The target was the PIN-family toxin component of a toxin-antitoxin system from Burkholderiaceae.

Target sequence: MSVLDLCPKILGMSTPRLVIDTNVLLDLFVFEDPRVAALHDNITSKRCLVFFCSEMLDEFRDVLGRAQFSLSKEDQNNILRYWQNLGTLASIEHSAPVRCSDPDDQIFINLAFQIRPATLYSKDLALIDLRNNLRDLKIELLTY

Starting 64-residue minibinder: PSPKLRRELRKEMRLLKSPHRYLMRRLNKALAAGIPADAPEIVELRRMIRKVERMMAIVAELSQ

Predicted starting complex, target first:
Amino acid sequence: MSVLDLCPKILGMSTPRLVIDTNVLLDLFVFEDPRVAALHDNITSKRCLVFFCSEMLDEFRDVLGRAQFSLSKEDQNNILRYWQNLGTLASIEHSAPVRCSDPDDQIFINLAFQIRPATLYSKDLALIDLRNNLRDLKIELLTY
Amino acid sequence: PSPKLRRELRKEMRLLKSPHRYLMRRLNKALAAGIPADAPEIVELRRMIRKVERMMAIVAELSQ
């Protein structure tokens, strides 16, 4: 039996910590997009831990109310409450040393930096362009 | 358009593409299950798809 047969998590000793952009939250909880089915399972089973700050929750609340999603107010509130209960609220204390060209997306980088090592799920090109810089900070950017 | 406006238009397009994909999946699934084209569910799905496609066309035009 080689060292490679050991459980990979023995060497890491931590549960993956995730920051998820708002567009991915819609795919997870509004559209049930099959491309994120495994992510959904990992979050709900607590194989991954999710983090957000109040500003991210405010953005998700605003987006859930957009007409193209055709969600009742009750559904919007239930989805938001469900998400709030799945994860951990954090307050951002510091800006990351990496700057996004889109200032509206800087908050996702800042939170991922604070909870390093972290995974940032995003489909935003401005964040994807920073993938190598983020990896240097122990932030893995994942997309689909 | 300005760099800021271009970024915002790309964000708006992403917020339209996800519901568009979802509605198309639902429409295709319902038609494959044999639900008639004039059923209220199909008529409503097509209405919502047209609305999203009109919004996408506006965003595409503004991105020129």
């Amino acid at each position: 039996m080689s060292v490679l047969d050991l459980c990979p998590k023995i060497l890491g000793m931590s549960t993956p910590r995730l920051v998820i952009d708002t567009n991915v939250l819609l795919d997870l909880f509004v559209f049930e997009d099959p491309r994120v089915a495994a992510l959904h399972d990992n979050i709900t089973s607590k194989r991954c831990l999710v983090f957000f700050c109040s500003e991210m929750l405010d953005e998700f609340r605003d987006v859930l109310g957009r007409a193209q999603f055709s969600l009742s107010k009750e559904d919007q509130n239930n989805i938001l409450r469900y998400w709030q209960n799945l994860g951990t609220l954090a307050s951002i204390e510091h800006s990351a040393p990496v700057r996004c060209s889109d200032p509206d997306d800087q908050i996702f980088i800042n939170l991922a930096f604070q909870i390093r090592p972290a995974t940032l799920y995003s489909k935003d090109l401005a964040l994807i362009d920073l993938r190598n810089n983020l990896r240097d900070l122990k932030i893995e950017l994942l997309t689909y | 358009p300005s760099p800021k406006l271009r970024r915002e238009l790309r964000k708006e397009m992403r917020l339209l593409k996800s519901p568009h994909r979802y509605l198309m999946r639902r429409l295709n699934k319902a038609l494959a299950a044999g639900i008639p084209a004039d059923a209220p569910e199909i008529v409503e799905l097509r209405r919502m798809i047209r609305k999203v496609e009109r919004m996408m066309a506006i965003v595409a035009e503004l991105s020129q």

The target site combined a hydrophobic patch (L26, F31, F69), acidic residues (including D27, D33, D102, D105 and D124) and polar or basic neighbors (N23, R66, Q68, K123). The binder lay against it through its first helix. Every statement about binding here derives from computed structures, and neither structures nor outcomes were measured. Substitutions were made in the binder, always on the best design so far.

R10I and S18F, applied together to the first helix, yielded a looser predicted binder and were dropped. Binder S18 had hydrogen-bonded to target D27 and rested against F31, whereas binder R10 only grazed target L125. The mutant could not be placed reliably. Phenylalanine cannot make the serine's hydrogen bond, but the two effects were not separated.

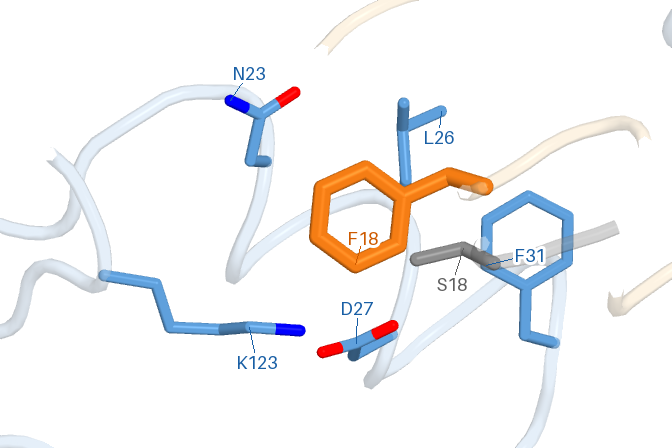
S18F is shown with the old side chain in gray, the new one in orange, and target N23, L26, D27, F31 and K123 in blue. Only one of the repeated predictions is pictured each time, with dashes for its possible hydrogen bonds; some don't hold up in repeat predictions, and the text doesn't count them.

The modelled complex with the binder bearing R10F alone was likely looser than with the starting design, and its arrangement was uncertain. The arginine's marginal contact with target L125 did little to explain this, although an aromatic ring may be poorly suited to the edge of the interface.

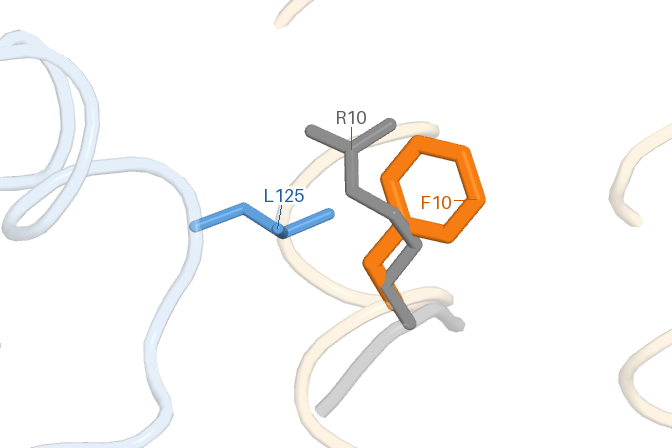
R10F is shown beside target L125.

What R7M produced was weaker predicted binding. Binder R7, early in the first helix, had lain against target D102 and formed a salt bridge with it. No dependable placement emerged for the mutant, but methionine is long and uncharged, which suggested that the charge mattered.

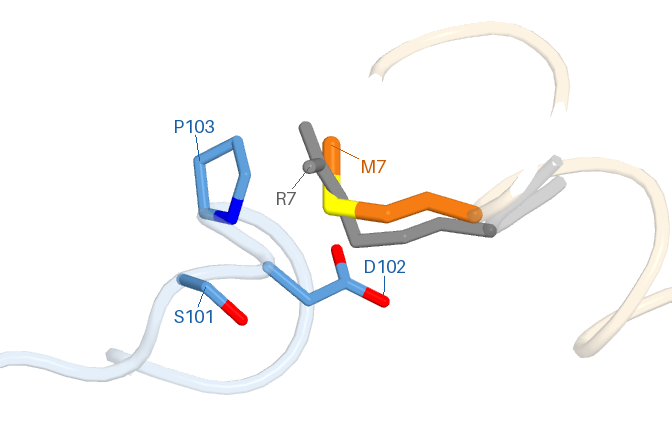
R7M is shown with target S101, D102 and P103.

Here E12Q lowered predicted binding, so the starting design stayed in place. Binder E12 had formed a salt bridge with target R66. Glutamine is similar in size but neutral, making the lost ion pair a plausible cause, though the mutant's own contacts could not be assigned.

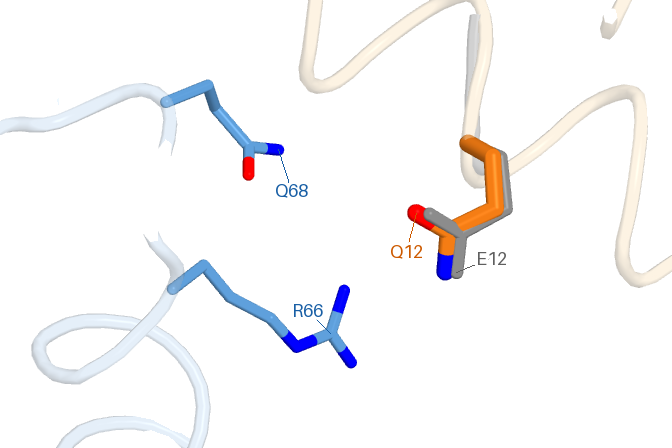
E12Q is shown near target R66 and Q68, with the mutant laid onto the earlier design's pose.

The next mutant carried P19F and was predicted to bind far more tightly, becoming the best design so far. Binder P19 had touched target F31 and F69; phenylalanine kept both and also reached Q68. The ring probably covered the hydrophobic patch better, and removing proline may have relaxed the first helix. Binder K11 gained a salt bridge to target D105, and binder S18 exchanged its hydrogen bond to target D27 for bonds to N23 and K123. Binder L15 and L16 lost their contacts with target Q68.

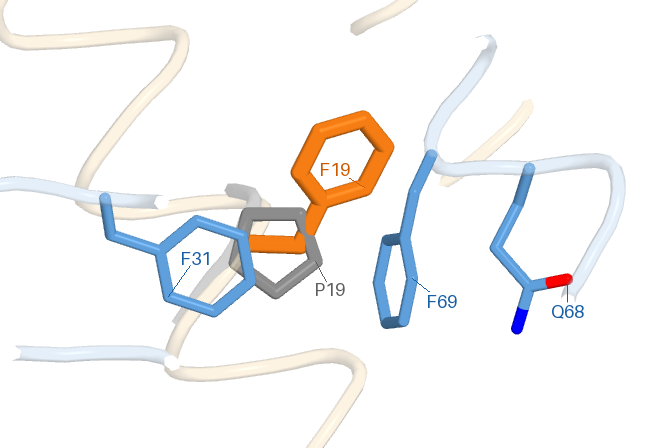
P19F is shown with target F31, Q68 and F69.

R7L and F19I, applied to this new design, yielded a far looser predicted binder with no trustworthy placement. Leucine could not reproduce the salt bridge to target D102, and isoleucine offered no aromatic face to target F31, Q68 and F69. Either loss could have contributed, and neither substitution was kept.

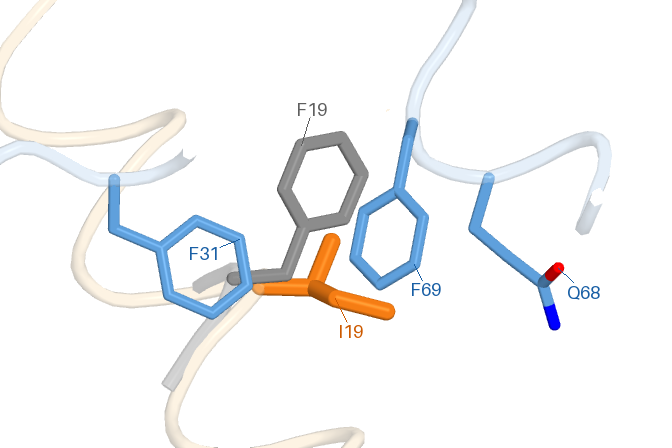
F19I is shown with target F31, Q68 and F69.

The modelled complex with the binder bearing K17Q was likely about as tight as with the best design so far. Neither side chain at this first-helix position engaged the target consistently. Binder L15 picked up target V63 and binder S18 regained its hydrogen bond to target D27, without evident benefit, so lysine was retained.

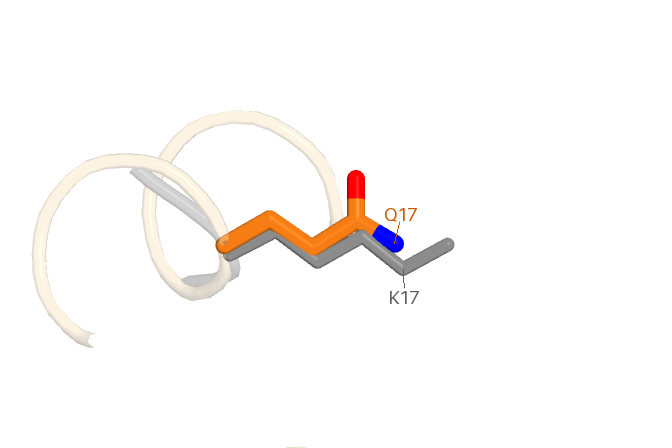
K17Q is shown with no target residue close enough to be drawn.

What Y22A and M48H together produced was far weaker predicted binding, and both were discarded. Binder Y22 had rested on target F31, which alanine still touched, presumably over less surface. In the second helix, binder M48 had skimmed target Q68 and S70, and histidine skimmed only Q68. Binder S18 also lost its hydrogen bond to target N23. Reduced aromatic packing was a plausible cause, but neither substitution was tested alone.

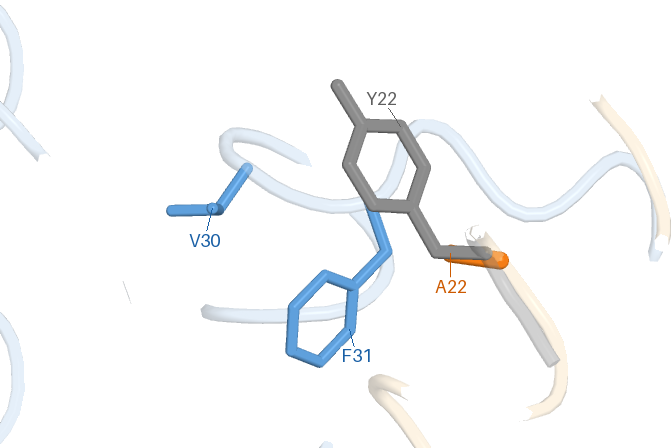
Y22A is shown with target V30 and F31.

Here R10N and M55Q raised predicted binding, and both were carried forward. Binder position 10 had no persistent target contact before or after. In the second helix, binder M55 had leaned on target Q68, which glutamine only brushed. These contacts did not explain the gain, and neither substitution could be credited individually.

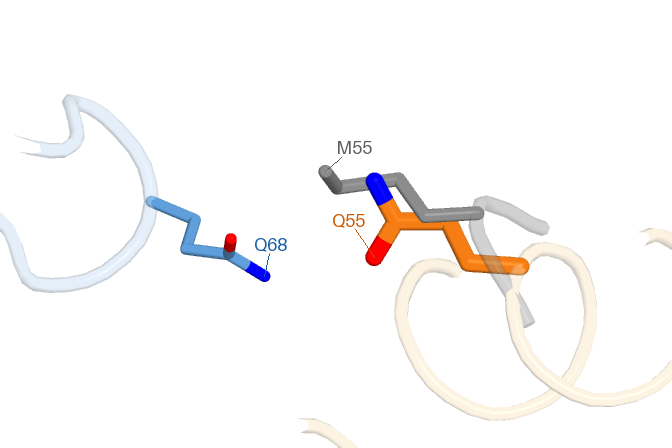
M55Q is shown beside target Q68.

The next mutant carried R14I and was a tighter predicted binder than the best design so far, which it replaced. Binder R14, midway along the first helix, had lain against target K123 and D124, forming a salt bridge with the latter. Isoleucine instead settled against target N23 and K123, while binder S18 lost its hydrogen bond to N23. Compact nonpolar packing, without a positive charge beside target K123, may have outweighed the lost polar contacts.

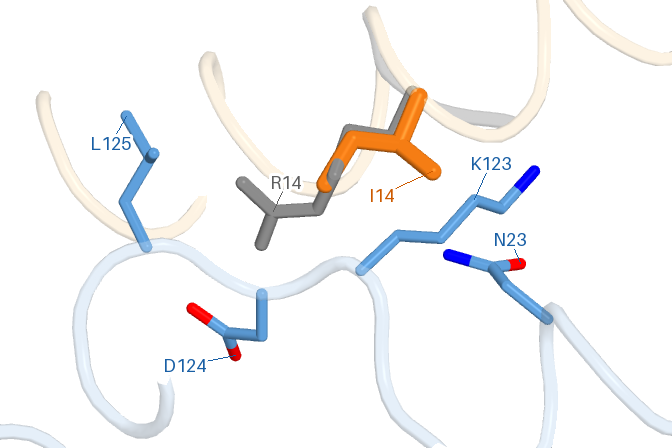
R14I is shown with target N23, K123, D124 and L125.

R25Y, applied to this binder, yielded looser predicted binding and was not kept. Binder R25, further along the first helix, had hydrogen-bonded to the backbone of target F31, rested on D33 and P34, and formed a salt bridge with D33. Tyrosine made no lasting contact, probably because it lacked arginine's charge and flexible reach.

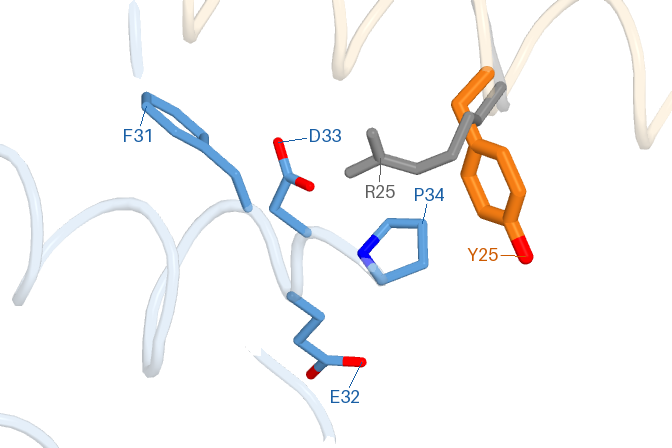
R25Y is shown with target F31, E32, D33 and P34.

The modelled complex with the binder bearing K11V was likely looser than with the best design so far, so lysine stayed. Binder K11 had formed salt bridges with target D102, D105 and D124, whereas valine only grazed N23 and D124. A short, neutral side chain presumably left this acidic cluster without a close countercharge.

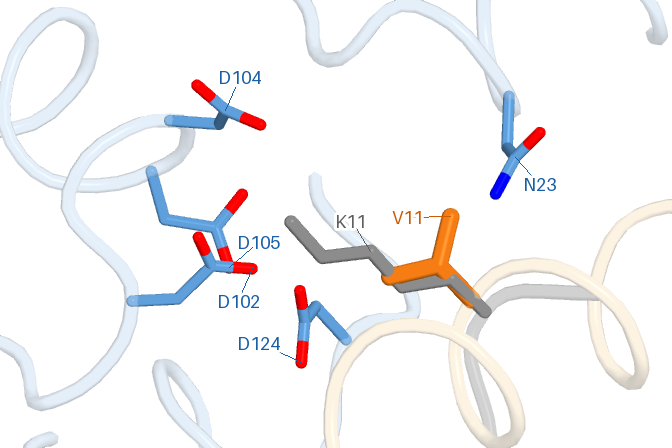
K11V is shown with target N23, D102, D104, D105 and D124.

What L15F and F19L jointly produced was far weaker predicted binding, and the pair was rejected. Binder L15 had nestled against target L26, R66 and F69, while binder F19 covered target F31, Q68 and F69. The mutant's placement was unresolved. Because the exchange preserved overall composition, the patch seemed to require particular shapes at particular positions.

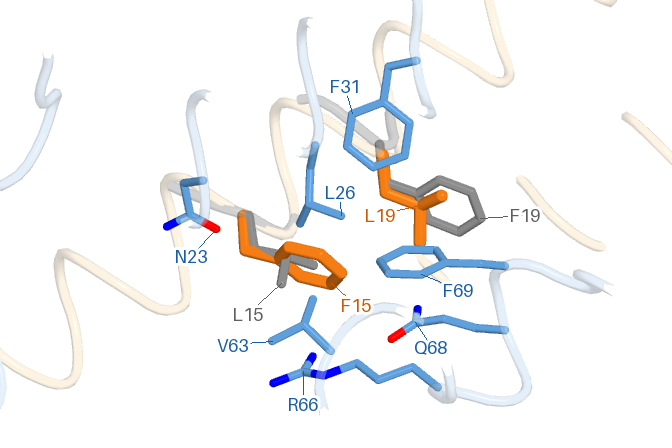
L15F and F19L are shown near target L26, F31, R66, Q68 and F69, with the mutant laid onto the earlier design's pose.

Here L5R and I14Q lowered predicted binding, and neither was retained. Binder position 5, near the start of the first helix, had no stable target contact in either form. Glutamine at position 14 only brushed target N23 and K123, where isoleucine had fitted closely. That loss may have mattered, although an indirect effect of L5R could not be excluded.

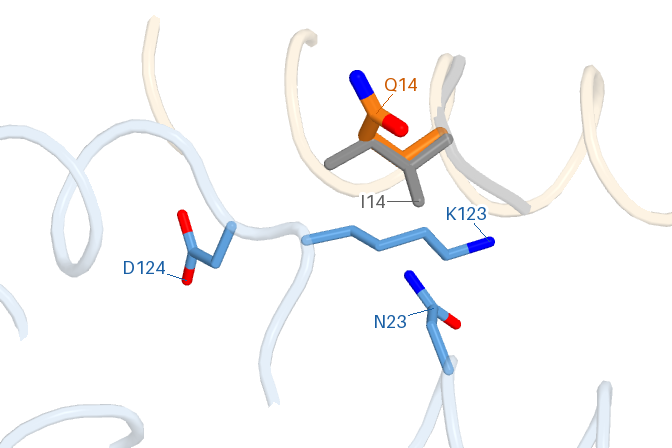
I14Q is shown with target N23, K123 and D124.

The next mutant carried S18R and F19V and was a far looser predicted binder than the best design so far. Binder S18 had hydrogen-bonded to target D27 and K123 while touching F31. Arginine may have crowded that space, and valine offered less surface than phenylalanine to target F31, Q68 and F69. With no reliable model of the complex, both explanations remained tentative.

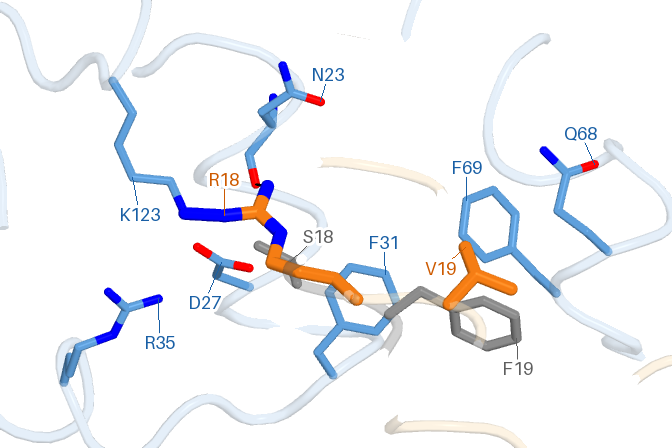
S18R and F19V are shown with target N23, D27, F31, R35, Q68, F69 and K123.

I14Q and F19Y, applied together, yielded a looser predicted binder and were set aside. Glutamine again made only glancing contact with target N23 and K123. Tyrosine preserved the packing against target F31, Q68 and F69 and added a hydrogen bond to the Q68 backbone. The contacts thus pointed toward position 14, but a cost of the added hydroxyl could not be ruled out.

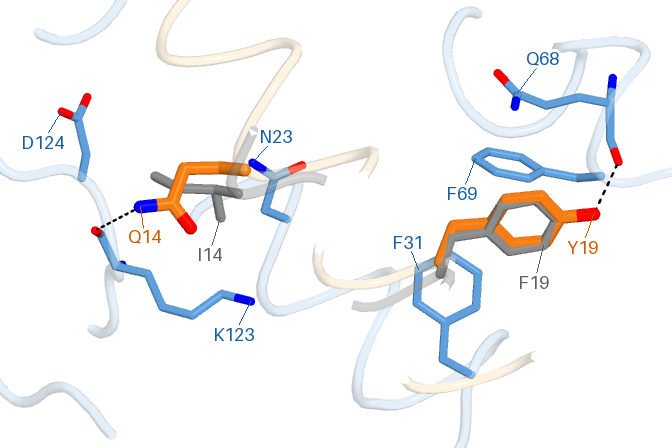
F19Y and I14Q are shown with target N23, F31, Q68, F69, K123 and D124.

The best design overall carried R10N, R14I, P19F and M55Q. It had a confidently modelled interface and was predicted to bind far more tightly than the starting design.

Final sequence: PSPKLRRELNKEMILLKSFHRYLMRRLNKALAAGIPADAPEIVELRRMIRKVERQMAIVAELSQ

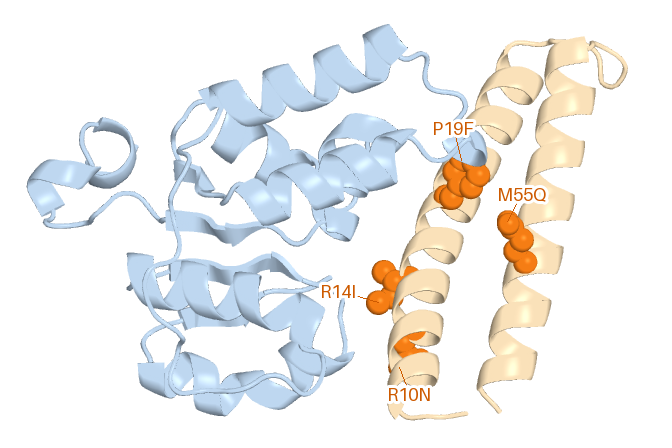
The whole final complex is shown with the target in pale blue, the binder in pale orange, and side chains that differ from the start as orange spheres.

For this target, the predictions favored a helix with a hydrophobic center and charged flanks. At the center, they favored phenylalanine at binder position 19 against target F31 and F69, and isoleucine at position 14 against target N23 and K123. Leucine at 15, a small hydrogen-bonding serine at 18 and an aromatic tyrosine at 22 completed this face, though their support came only from paired substitutions. On the flanks, they favored binder R7 near target D102, binder K11 in the acidic cluster, binder E12 opposite target R66, and binder R25 beside target D33. Neutral polar residues at binder positions 10 and 55 were favored as a pair, for unclear reasons. The predictions disfavored removing any of those flanking charges and placing phenylalanine at position 10, as well as every combination tried that put an aliphatic residue in place of F19 or glutamine in place of I14.